A glutamate on a target helix, ringed in the starting model by lysine, arginine and tyrosine side chains of the binder, was the most distinctive residue of the site. The target was a DUF982 domain-containing protein from unclassified Chelativorans, and the binder was an antibody Fv. All structures and binding changes were computed, and none was measured in the laboratory.

Target sequence: MNEEQSVQSCFETPVRVAARPGKVREIASPQQAFDFLRTCPVQEGPIYESALEACFTATYDDTAVEDAWRGLKAFAKAHGFLA

Starting design: VH: EVQLQQSGPELVKPGASVKMSCKASGYFFFLSKMHWVKQKPGQGLEWIGYISRFLGKDKYNEKFKGKATLTSDKSSSTAYMELSSLTSEDSAVYYCARGSTMAYWGQGTLVTVSA VL: DIVMTQSPATLSVTPGDRVSLSCRASQSVDDYVHWYRQKSHESPRLLIKYADSLVSGIPSRFSGSGSGSDFTLSINSVEPEDVGVYYCQNRAQDPRTFGSGTKLEIK

Structure prediction before any mutation:
């Protein structure tokens, strides 16, 4: 059986996003952020790249959690996804 | 803790090429971007570009397309930059910097192009 | 390319002074500006992320502010160890350009 995943730190303040009208999601962890970014309608540009990398890193490195949170918010703001 | 160790100084002739290295060590080497930055003596910082195995791509500042070639080797956790057709304008210190925030910097590689 | 304009080019101060370093982007970069300090013969060191987020381990006398196109790095009481060249960097668009730098020196 596969290795047990490490418990990752959650964001202190969840980020609310809406990539589609009327469908708000609450993103509370680096893993959730990574999953959102991988399925988001926009997947290009320096802001996306930084957010994706930081969110992935934060799934196994707690020192990246703040960068992940900030990167996700920045991405969502830049594309009008911030709810 | 991530550390970036760059290869030693290079003294090269005009028209030649040089390839320098940036080895990541410490906690772990990840699929994050490795950025490269140029600094001519007494001058500011110039962003060259990055290579990312995570994104499966590289990006170059247009100014350095054709001059710099970025590669990496995952098994040795080493990124490389090759500079071609060297001129005196290429004499500089070249830094590697890692991560989405460019928080980790190597010590720099001095390249001196001398006739 | 986004041009990052820093002023002043050189700032000579006395220890204990409060100083402010300016960085202006040629177009909006929201808060995607990082600040670095480079001491003589050393590599740059990241001080501030996203215009105002102080990096862990950097003294609290450093702070950043601004959004859009105007950014400021402040040191509320300069110490001799703060000498060096300070660079802002655009992180919003490629190429990820740096400003020309502000040299901070002690009188």
């Amino acid at each position: 059986m596969n290795e047990e995943q490490s418990v990752q730190s959650c964001f202190e303040t969840p980020v609310r996003v809406a990539a589609r009208p009327g469908k708000v999601r609450e993103i509370a962890s680096p893993q959730q952020a990574f999953d959102f970014l991988r399925t988001c309608p926009v997947q290009e540009g320096p802001i996306y790249e930084s957010a994706l990398e930081a969110c992935f890193t934060a799934t196994y490195d707690d020192t990246a959690v703040e960068d992940a949170w900030r990167g996700l918010k920045a991405f969502a703001k830049a594309h009008g996804f911030l709810a | 803790e991530v550390q970036l160790q760059q290869s030693g100084p290079e003294l090269v002739k005009p028209g030649a090429s040089v390839k320098m290295s940036c080895k990541a060590s410490g906690y772990f080497f990840f699929l994050s971007k490795m950025h490269w930055v140029k600094q001519k003596p007494g001058q500011g910082l110039e962003w060259i570009g990055y290579i990312s195995r995570f994104l499966g791509k590289d990006k170059y500042n247009e100014k350095f397309k054709g001059k710099a070639t970025l590669t990496s080797d995952k098994s040795s956790s080493t990124a490389y930059m090759e500079l071609s057709s060297l001129t005196s304008e290429d004499s500089a210190v070249y830094y590697c910097a890692r991560g989405s925030t460019m928080a980790y910097w190597g010590q720099g590689t001095l390249v001196t192009v001398s006739a | 390319d986004i041009v990052m304009t820093q002023s002043p080019a050189t700032l000579s101060v006395t220890p204990g002074d409060r100083v402010s370093l300016s960085c202006r982007a040629s177009q909006s970069v929201d808060d995607y500006v990082h600040w670095y300090r480079q001491k003589s013969h050393e590599s740059p060191r990241l001080l501030i992320k996203y215009a105002d987020s102080l990096v862990s381990g950097i003294p609290s006398r450093f702070s950043g502010s601004g959004s859009g196109s105007d950014f400021t790095l402040s040191i509320n009481s300069v110490e001799p160890e703060d000498v060096g060249v300070y660079y802002c960097q655009n992180r919003a668009q490629d190429p990820r350009t740096f400003g020309s730098g502000t040299k901070l020196e002690i009188k």

Numbering is sequential along each chain, with binder residues marked heavy or light. Initially, target Glu49 formed salt bridges with heavy Lys57, heavy Lys59 and light Arg96, hydrogen-bonded to heavy Tyr50 and lay near light Asp94. Heavy Phe54 rested against target Phe34, Leu52 and Phe56, while light Asp31 and Asp52 paired with target Arg70.

The first mutant changed light aspartate 94 to tyrosine, and interaction with the target was predicted to be strongly favoured. The aspartate had placed a negative charge beside target Glu49, whereas the tyrosine hydrogen-bonded to that glutamate and packed against both it and target Pro46. Replacing repulsion with a hydrogen bond and ring contact probably outweighed the loss of the light Arg96 salt bridge. This mutant became the parent.

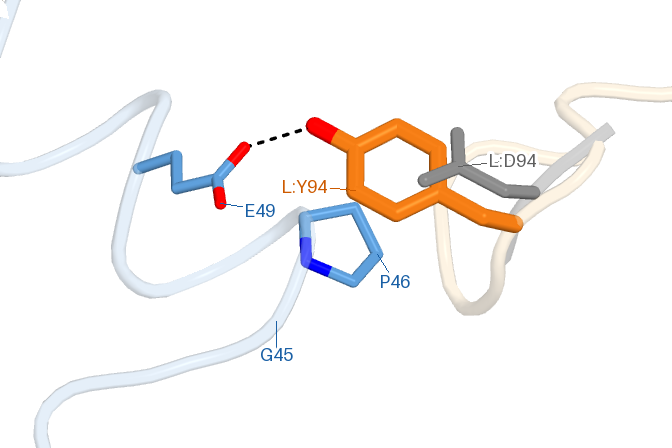
Light aspartate 94 (gray) to tyrosine (orange), with target Gly45, Pro46 and Glu49 in blue. Dashes in these pictures mark polar contacts in a single prediction; the text goes by what most predictions agree on, which may be fewer bonds.

After mutation of heavy threonine 101 to isoleucine, the binder was predicted to bind more loosely. Either side chain only grazed target Asp67, so local contacts explained little. Elsewhere, heavy Lys33 switched its salt bridge from target Glu53 to Glu49, and heavy Ser100 lost a backbone hydrogen bond with target Glu53. The parent was retained.

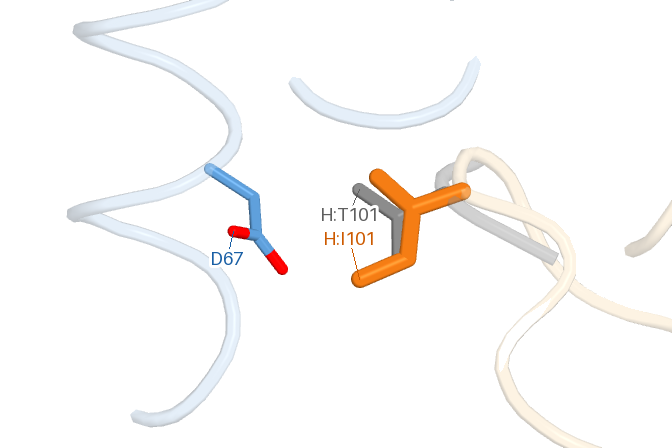
Heavy threonine 101 to isoleucine, with target Asp67.

With heavy phenylalanine 28 to arginine, heavy serine 32 to tyrosine and light tyrosine 32 to histidine, the computed affinity rose. Heavy Tyr32 kept the serine's contact with target Glu53 and also reached target Thr57. Heavy Arg28 found no stable partner, although the phenylalanine had touched target Asp61. Light His32 stayed against target Ile47 and Ala74 but lost contact with Ala78 and a hydrogen bond to the Ala74 backbone. The longer reach of heavy Tyr32 may have helped, but no mutation was isolated. All three were carried forward.

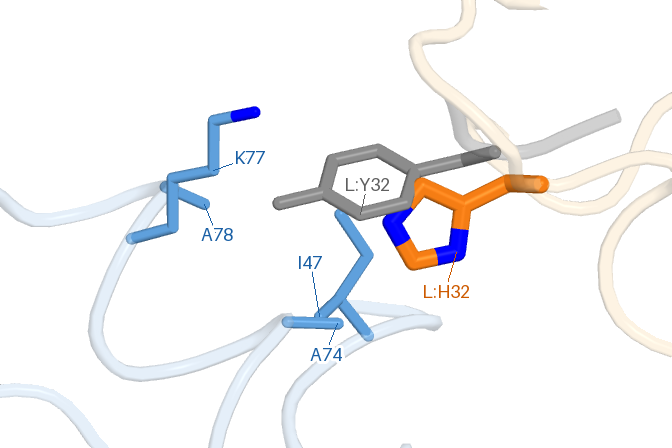
Light tyrosine 32 to histidine, with target Ile47, Ala74, Lys77 and Ala78.

With heavy lysine 33 to glutamate, light lysine 49 to tyrosine, light tyrosine 50 to tryptophan and light aspartate 52 to glutamate, the binder was expected to bind far less tightly. In the parent, heavy Lys33, light Lys49 and light Asp52 had formed salt bridges with target Glu49, Asp67 and Arg70, respectively, and light Tyr50 had lain against that arginine. The mutant could not be placed reliably, leaving its contacts unknown. A new acid facing the target glutamates was one possible cause. The set was discarded.

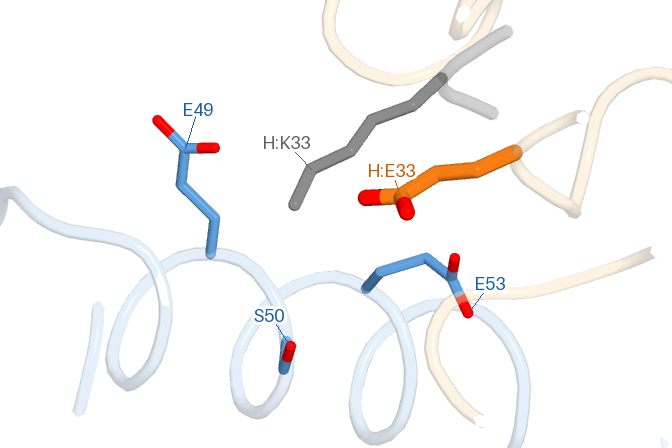
Heavy lysine 33 to glutamate, with target Glu49, Ser50 and Glu53.

In the heavy leucine 31 to alanine mutant, the modelled interaction was favoured. Leucine had contacted target Phe56 and Tyr60, and alanine kept only Phe56. The contacts alone did not explain the gain, although a smaller side chain may have fitted more easily beside these rings. The alanine was kept.

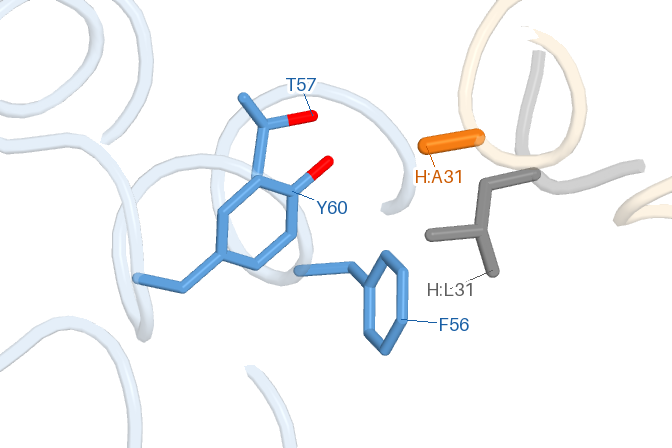
Heavy leucine 31 to alanine, with target Phe56, Thr57 and Tyr60.

After light tyrosine 94 to phenylalanine, predicted binding was looser. The ring still lay against target Pro46 and Glu49 and also met Gly45, but the hydrogen bond to Glu49 was gone. Because these side chains differ only by a hydroxyl, the comparison suggested that this bond added something beyond ring packing. Tyrosine stayed.

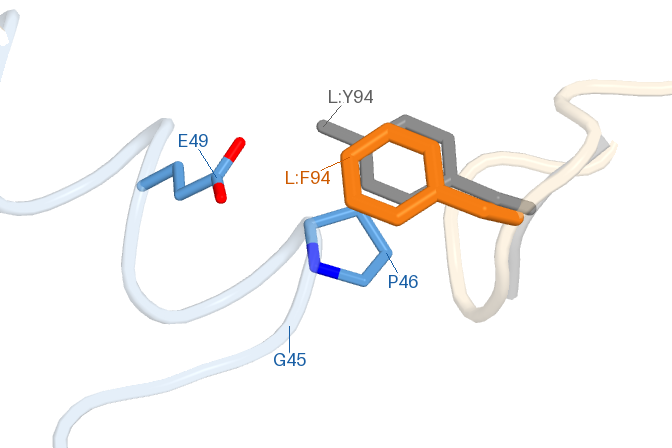
Light tyrosine 94 to phenylalanine, with target Gly45, Pro46 and Glu49.

With heavy tyrosine 50 to arginine, the computed affinity fell. A salt bridge replaced the tyrosine's hydrogen bond and packing with target Glu49. Contacts also shifted in the first heavy loop, where heavy Ala31 left target Phe56 and gained a backbone hydrogen bond with target Thr57. Another positive charge may have added little beside a glutamate already paired with lysine. The mutation was not kept.

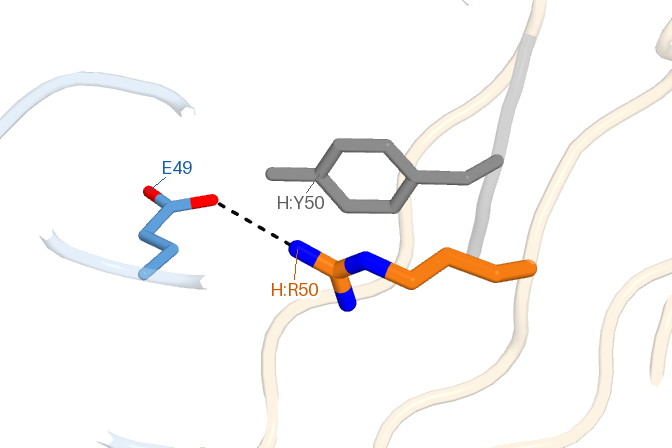
Heavy tyrosine 50 to arginine, with target Glu49.

With heavy arginine 28 to methionine, heavy glycine 99 to tyrosine, light histidine 32 to tyrosine and light aspartate 52 to glycine, the binder was expected to bind much less tightly. Heavy Arg28 had by now settled against target Tyr60, and methionine kept that contact while adding target Phe56. Light Tyr32 regained its bond to the target Ala74 backbone, and heavy Tyr99, like the glycine, scarcely reached target Glu53. Light Gly52, however, lost the salt bridge to target Arg70. That loss or the added bulk at heavy position 99 could have outweighed the new contacts. The parent was unchanged.

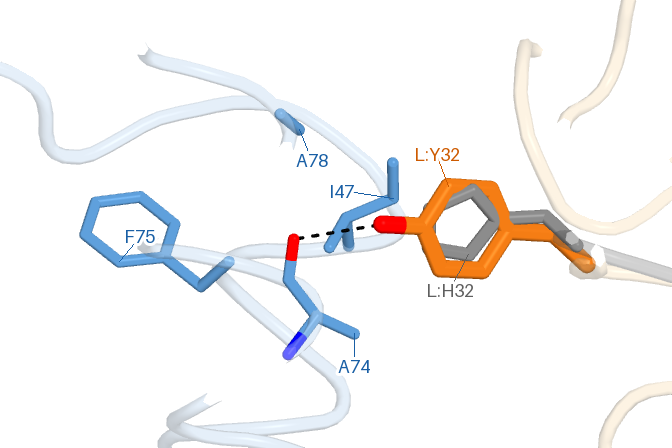
Light histidine 32 to tyrosine, with target Ile47, Ala74, Phe75 and Ala78.

In the mutant combining heavy threonine 101 to isoleucine, light valine 29 to isoleucine, light valine 55 to serine and light arginine 91 to threonine, interaction was predicted to be favoured. Heavy Ile101 now packed against target Asp67, and target Ser50 exchanged its hydrogen bond with light Arg96 for one with light Tyr50. Light position 91 remained at the fringe of target Pro46 and Ile47, and light positions 29 and 55 had no lasting contact before or after. Since heavy Ile101 had been unfavourable alone in an earlier parent, its effect either depended on its surroundings or was offset here. All four mutations entered the parent.

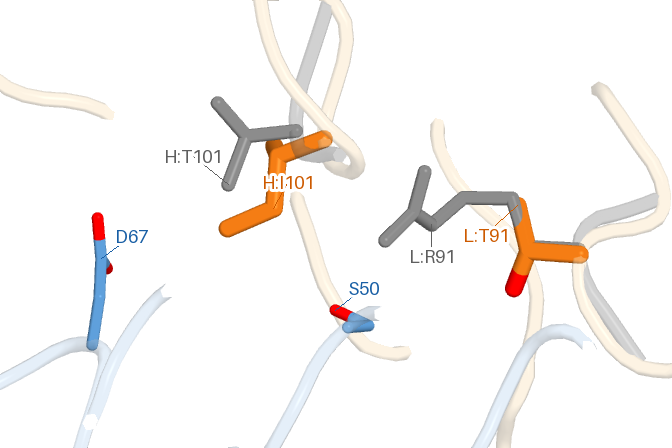
Light arginine 91 to threonine and heavy threonine 101 to isoleucine, with target Ser50 and Asp67.

After heavy lysine 33 to alanine and light arginine 96 to leucine, the binder was predicted to bind more tightly. Heavy Ala33 gave up packing and a salt bridge with target Glu49 but kept the backbone hydrogen bond with target Glu53. Light Leu96 met target Pro46, whereas the arginine had no longer held a steady contact. Target Glu53 also gained contact with heavy Phe54 and lost its hydrogen bonding with heavy Ser100. Trading an idle charge for nonpolar packing plausibly helped, though the mutations were not separated. Both were adopted.

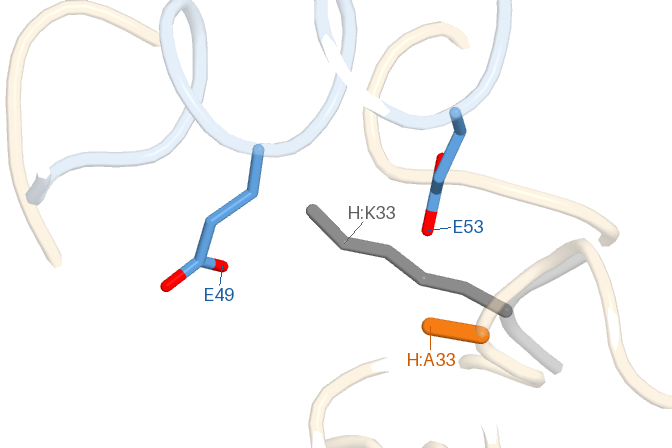
Heavy lysine 33 to alanine, with target Glu49 and Glu53.

With heavy arginine 28 to threonine, heavy serine 100 to lysine and light threonine 91 to aspartate, the modelled affinity fell sharply. Heavy Thr28 added a hydrogen bond to target Tyr60, and heavy Lys100 pressed against target Pro46 and Ser50, which the serine had only brushed. Light Asp91 stayed marginal to target Pro46 and Ile47. Meanwhile heavy Tyr32, light Tyr50 and light Leu96 lost packing on target Glu53, Ala74 and Pro46, respectively. New charges near a largely nonpolar patch may have disturbed the fit. None was retained.

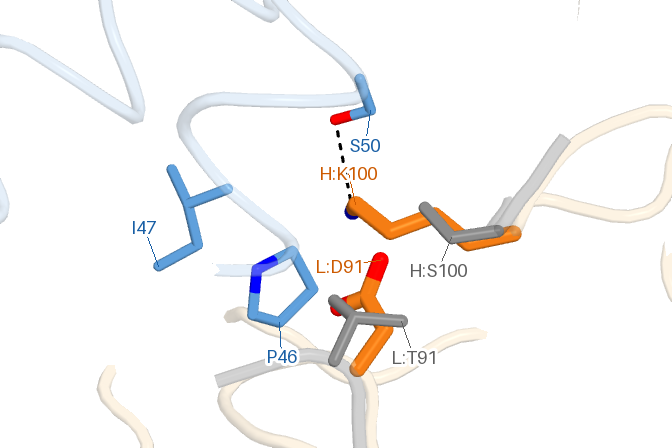
Heavy serine 100 to lysine and light threonine 91 to aspartate, with target Pro46, Ile47 and Ser50.

In the light serine 53 to valine mutant, the predicted interaction was essentially unaffected. Valine packed against target Arg70 where serine had hydrogen-bonded to it, and light Asp31 lost its salt bridge to the same arginine. The new packing may have roughly balanced the polar losses. The parent kept its serine.

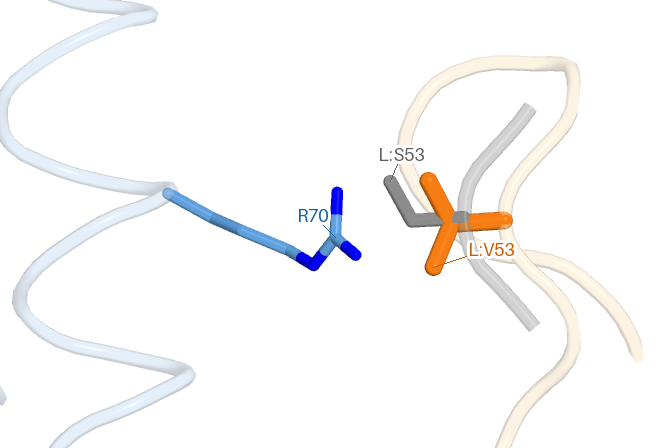
Light serine 53 to valine, with target Arg70.

After heavy arginine 28 to lysine, heavy tyrosine 32 to aspartate and light tyrosine 94 to tryptophan, computed binding was looser. Heavy Lys28 preserved the contact with target Tyr60. Heavy Asp32 lost the tyrosine's packing and its hydrogen bond to target Thr57, and brought a like charge close to target Glu53. Light Trp94 covered target Gly45 and Pro46 but no longer engaged Glu49. Either tyrosine replacement could have accounted for the decline, and the set was dropped.

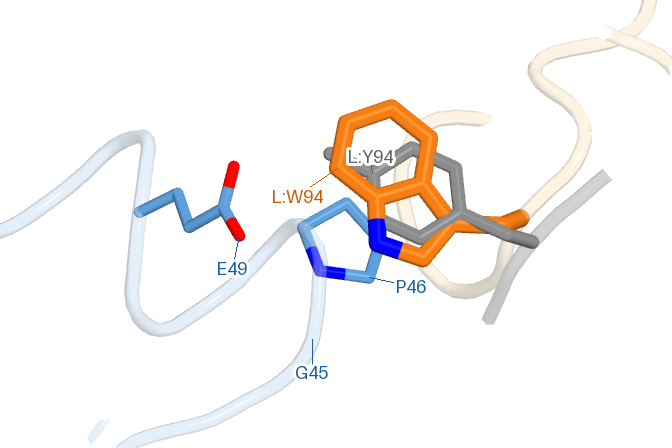
Light tyrosine 94 to tryptophan, with target Gly45, Pro46 and Glu49.

With heavy tyrosine 50 to arginine, heavy phenylalanine 54 to leucine and light alanine 92 to lysine, the predicted affinity stayed about where it was. Heavy Arg50 again formed a salt bridge with target Glu49, while heavy Lys57 lost its own. Heavy Leu54 retained target Leu52, Glu53 and Phe56 but not Phe34, and light Lys92 remained peripheral. The earlier cost of heavy Arg50 was thus absent or masked, for reasons the contacts did not reveal. The parent was retained.

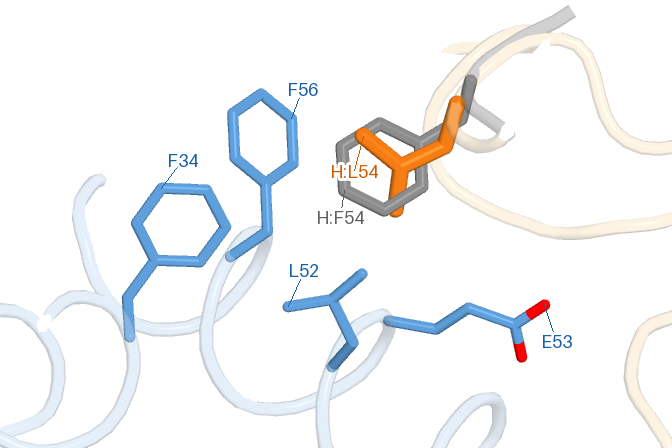
Heavy phenylalanine 54 to leucine, with target Phe34, Leu52, Glu53 and Phe56.

With light tyrosine 50 to threonine, light alanine 92 to tyrosine, light glutamine 93 to leucine and light tyrosine 94 to methionine, the binder was expected to bind less tightly. Light Tyr50 had spanned target Ile47, Arg70, Gly71 and Ala74, and threonine held none of them. Light Met94 kept only target Pro46, which light position 93 still hardly reached. Light Tyr92 gained target Ile47, apparently too little to make up for the lost rings and a broken salt bridge between light Asp31 and target Arg70. These mutations were set aside.

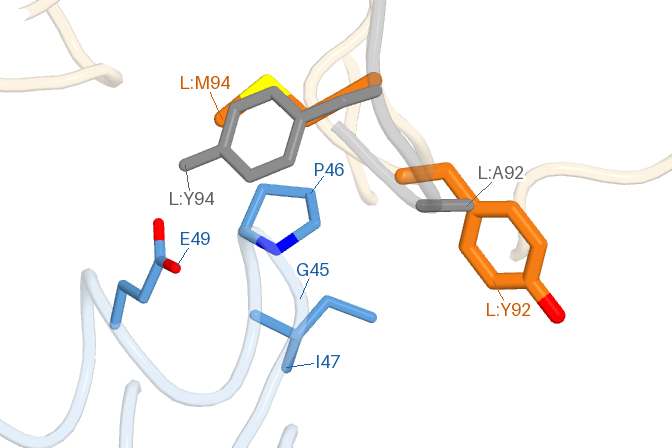
Light tyrosine 94 to methionine and light alanine 92 to tyrosine, with target Gly45, Pro46, Ile47 and Glu49.

In the mutant carrying heavy tyrosine 32 to leucine and light tyrosine 50 to lysine, the modelled interaction was disfavoured. Heavy Leu32 kept target Glu53 but lost Thr57. Light Lys50 only skimmed the surface that the tyrosine had covered and put a positive charge near target Arg70, which again lost its pairing with light Asp31. Renewed contacts from heavy Ser100 to target Ser50 and Glu53 evidently did not compensate, and neither mutation was kept.

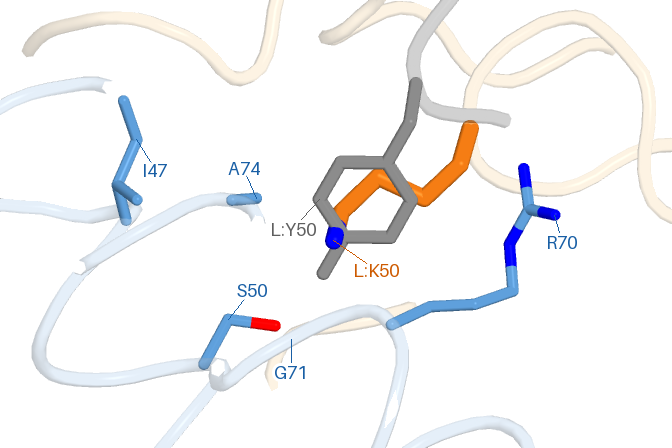
Light tyrosine 50 to lysine, with target Ile47, Ser50, Arg70, Gly71 and Ala74.

The best design was therefore the parent carrying heavy Arg28, Ala31, Tyr32, Ala33 and Ile101 together with light Ile29, His32, Ser55, Thr91, Tyr94 and Leu96. Its interface was modelled with confidence, and its predicted binding was far better than that of the starting design.

Final design: VH: EVQLQQSGPELVKPGASVKMSCKASGYRFFAYAMHWVKQKPGQGLEWIGYISRFLGKDKYNEKFKGKATLTSDKSSSTAYMELSSLTSEDSAVYYCARGSIMAYWGQGTLVTVSA VL: DIVMTQSPATLSVTPGDRVSLSCRASQSIDDHVHWYRQKSHESPRLLIKYADSLSSGIPSRFSGSGSGSDFTLSINSVEPEDVGVYYCQNTAQYPLTFGSGTKLEIK

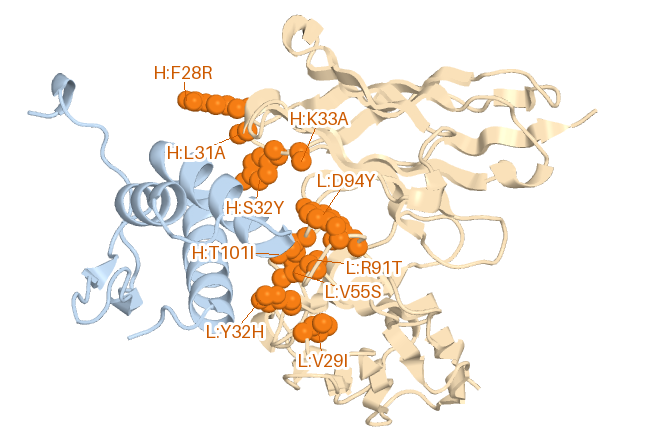
The final complex, with the target in pale blue, the binder in pale orange and side chains that differ from the start as orange spheres.

Overall, the predictions favoured neutral, hydrogen-bonding rings around target Glu49. The clearest case was light Tyr94, which also covered target Pro46 alongside nonpolar light Leu96. Support for heavy Tyr50 was less uniform. Heavy Lys57 supplied a countercharge, whereas alanine sufficed at heavy position 33. Further along the helix, the favoured designs had heavy Tyr32 spanning target Glu53 and Thr57, a small residue at heavy position 31, and a hydrophobic one at heavy position 54 against target Leu52 and Phe56. On the other side of the site, they had light Tyr50 and His32 over target Ile47 and Ala74, acidic light Asp31 and Asp52 at target Arg70, and light Lys49 at target Asp67.

The predictions argued against acids facing target Glu49 or Glu53, new charges at heavy position 100 and light position 91, and removal of the tyrosines at light positions 50 and 94 or heavy position 32. Many of these preferences came from combined mutations and were less certain than those isolated at light position 94 and heavy position 31.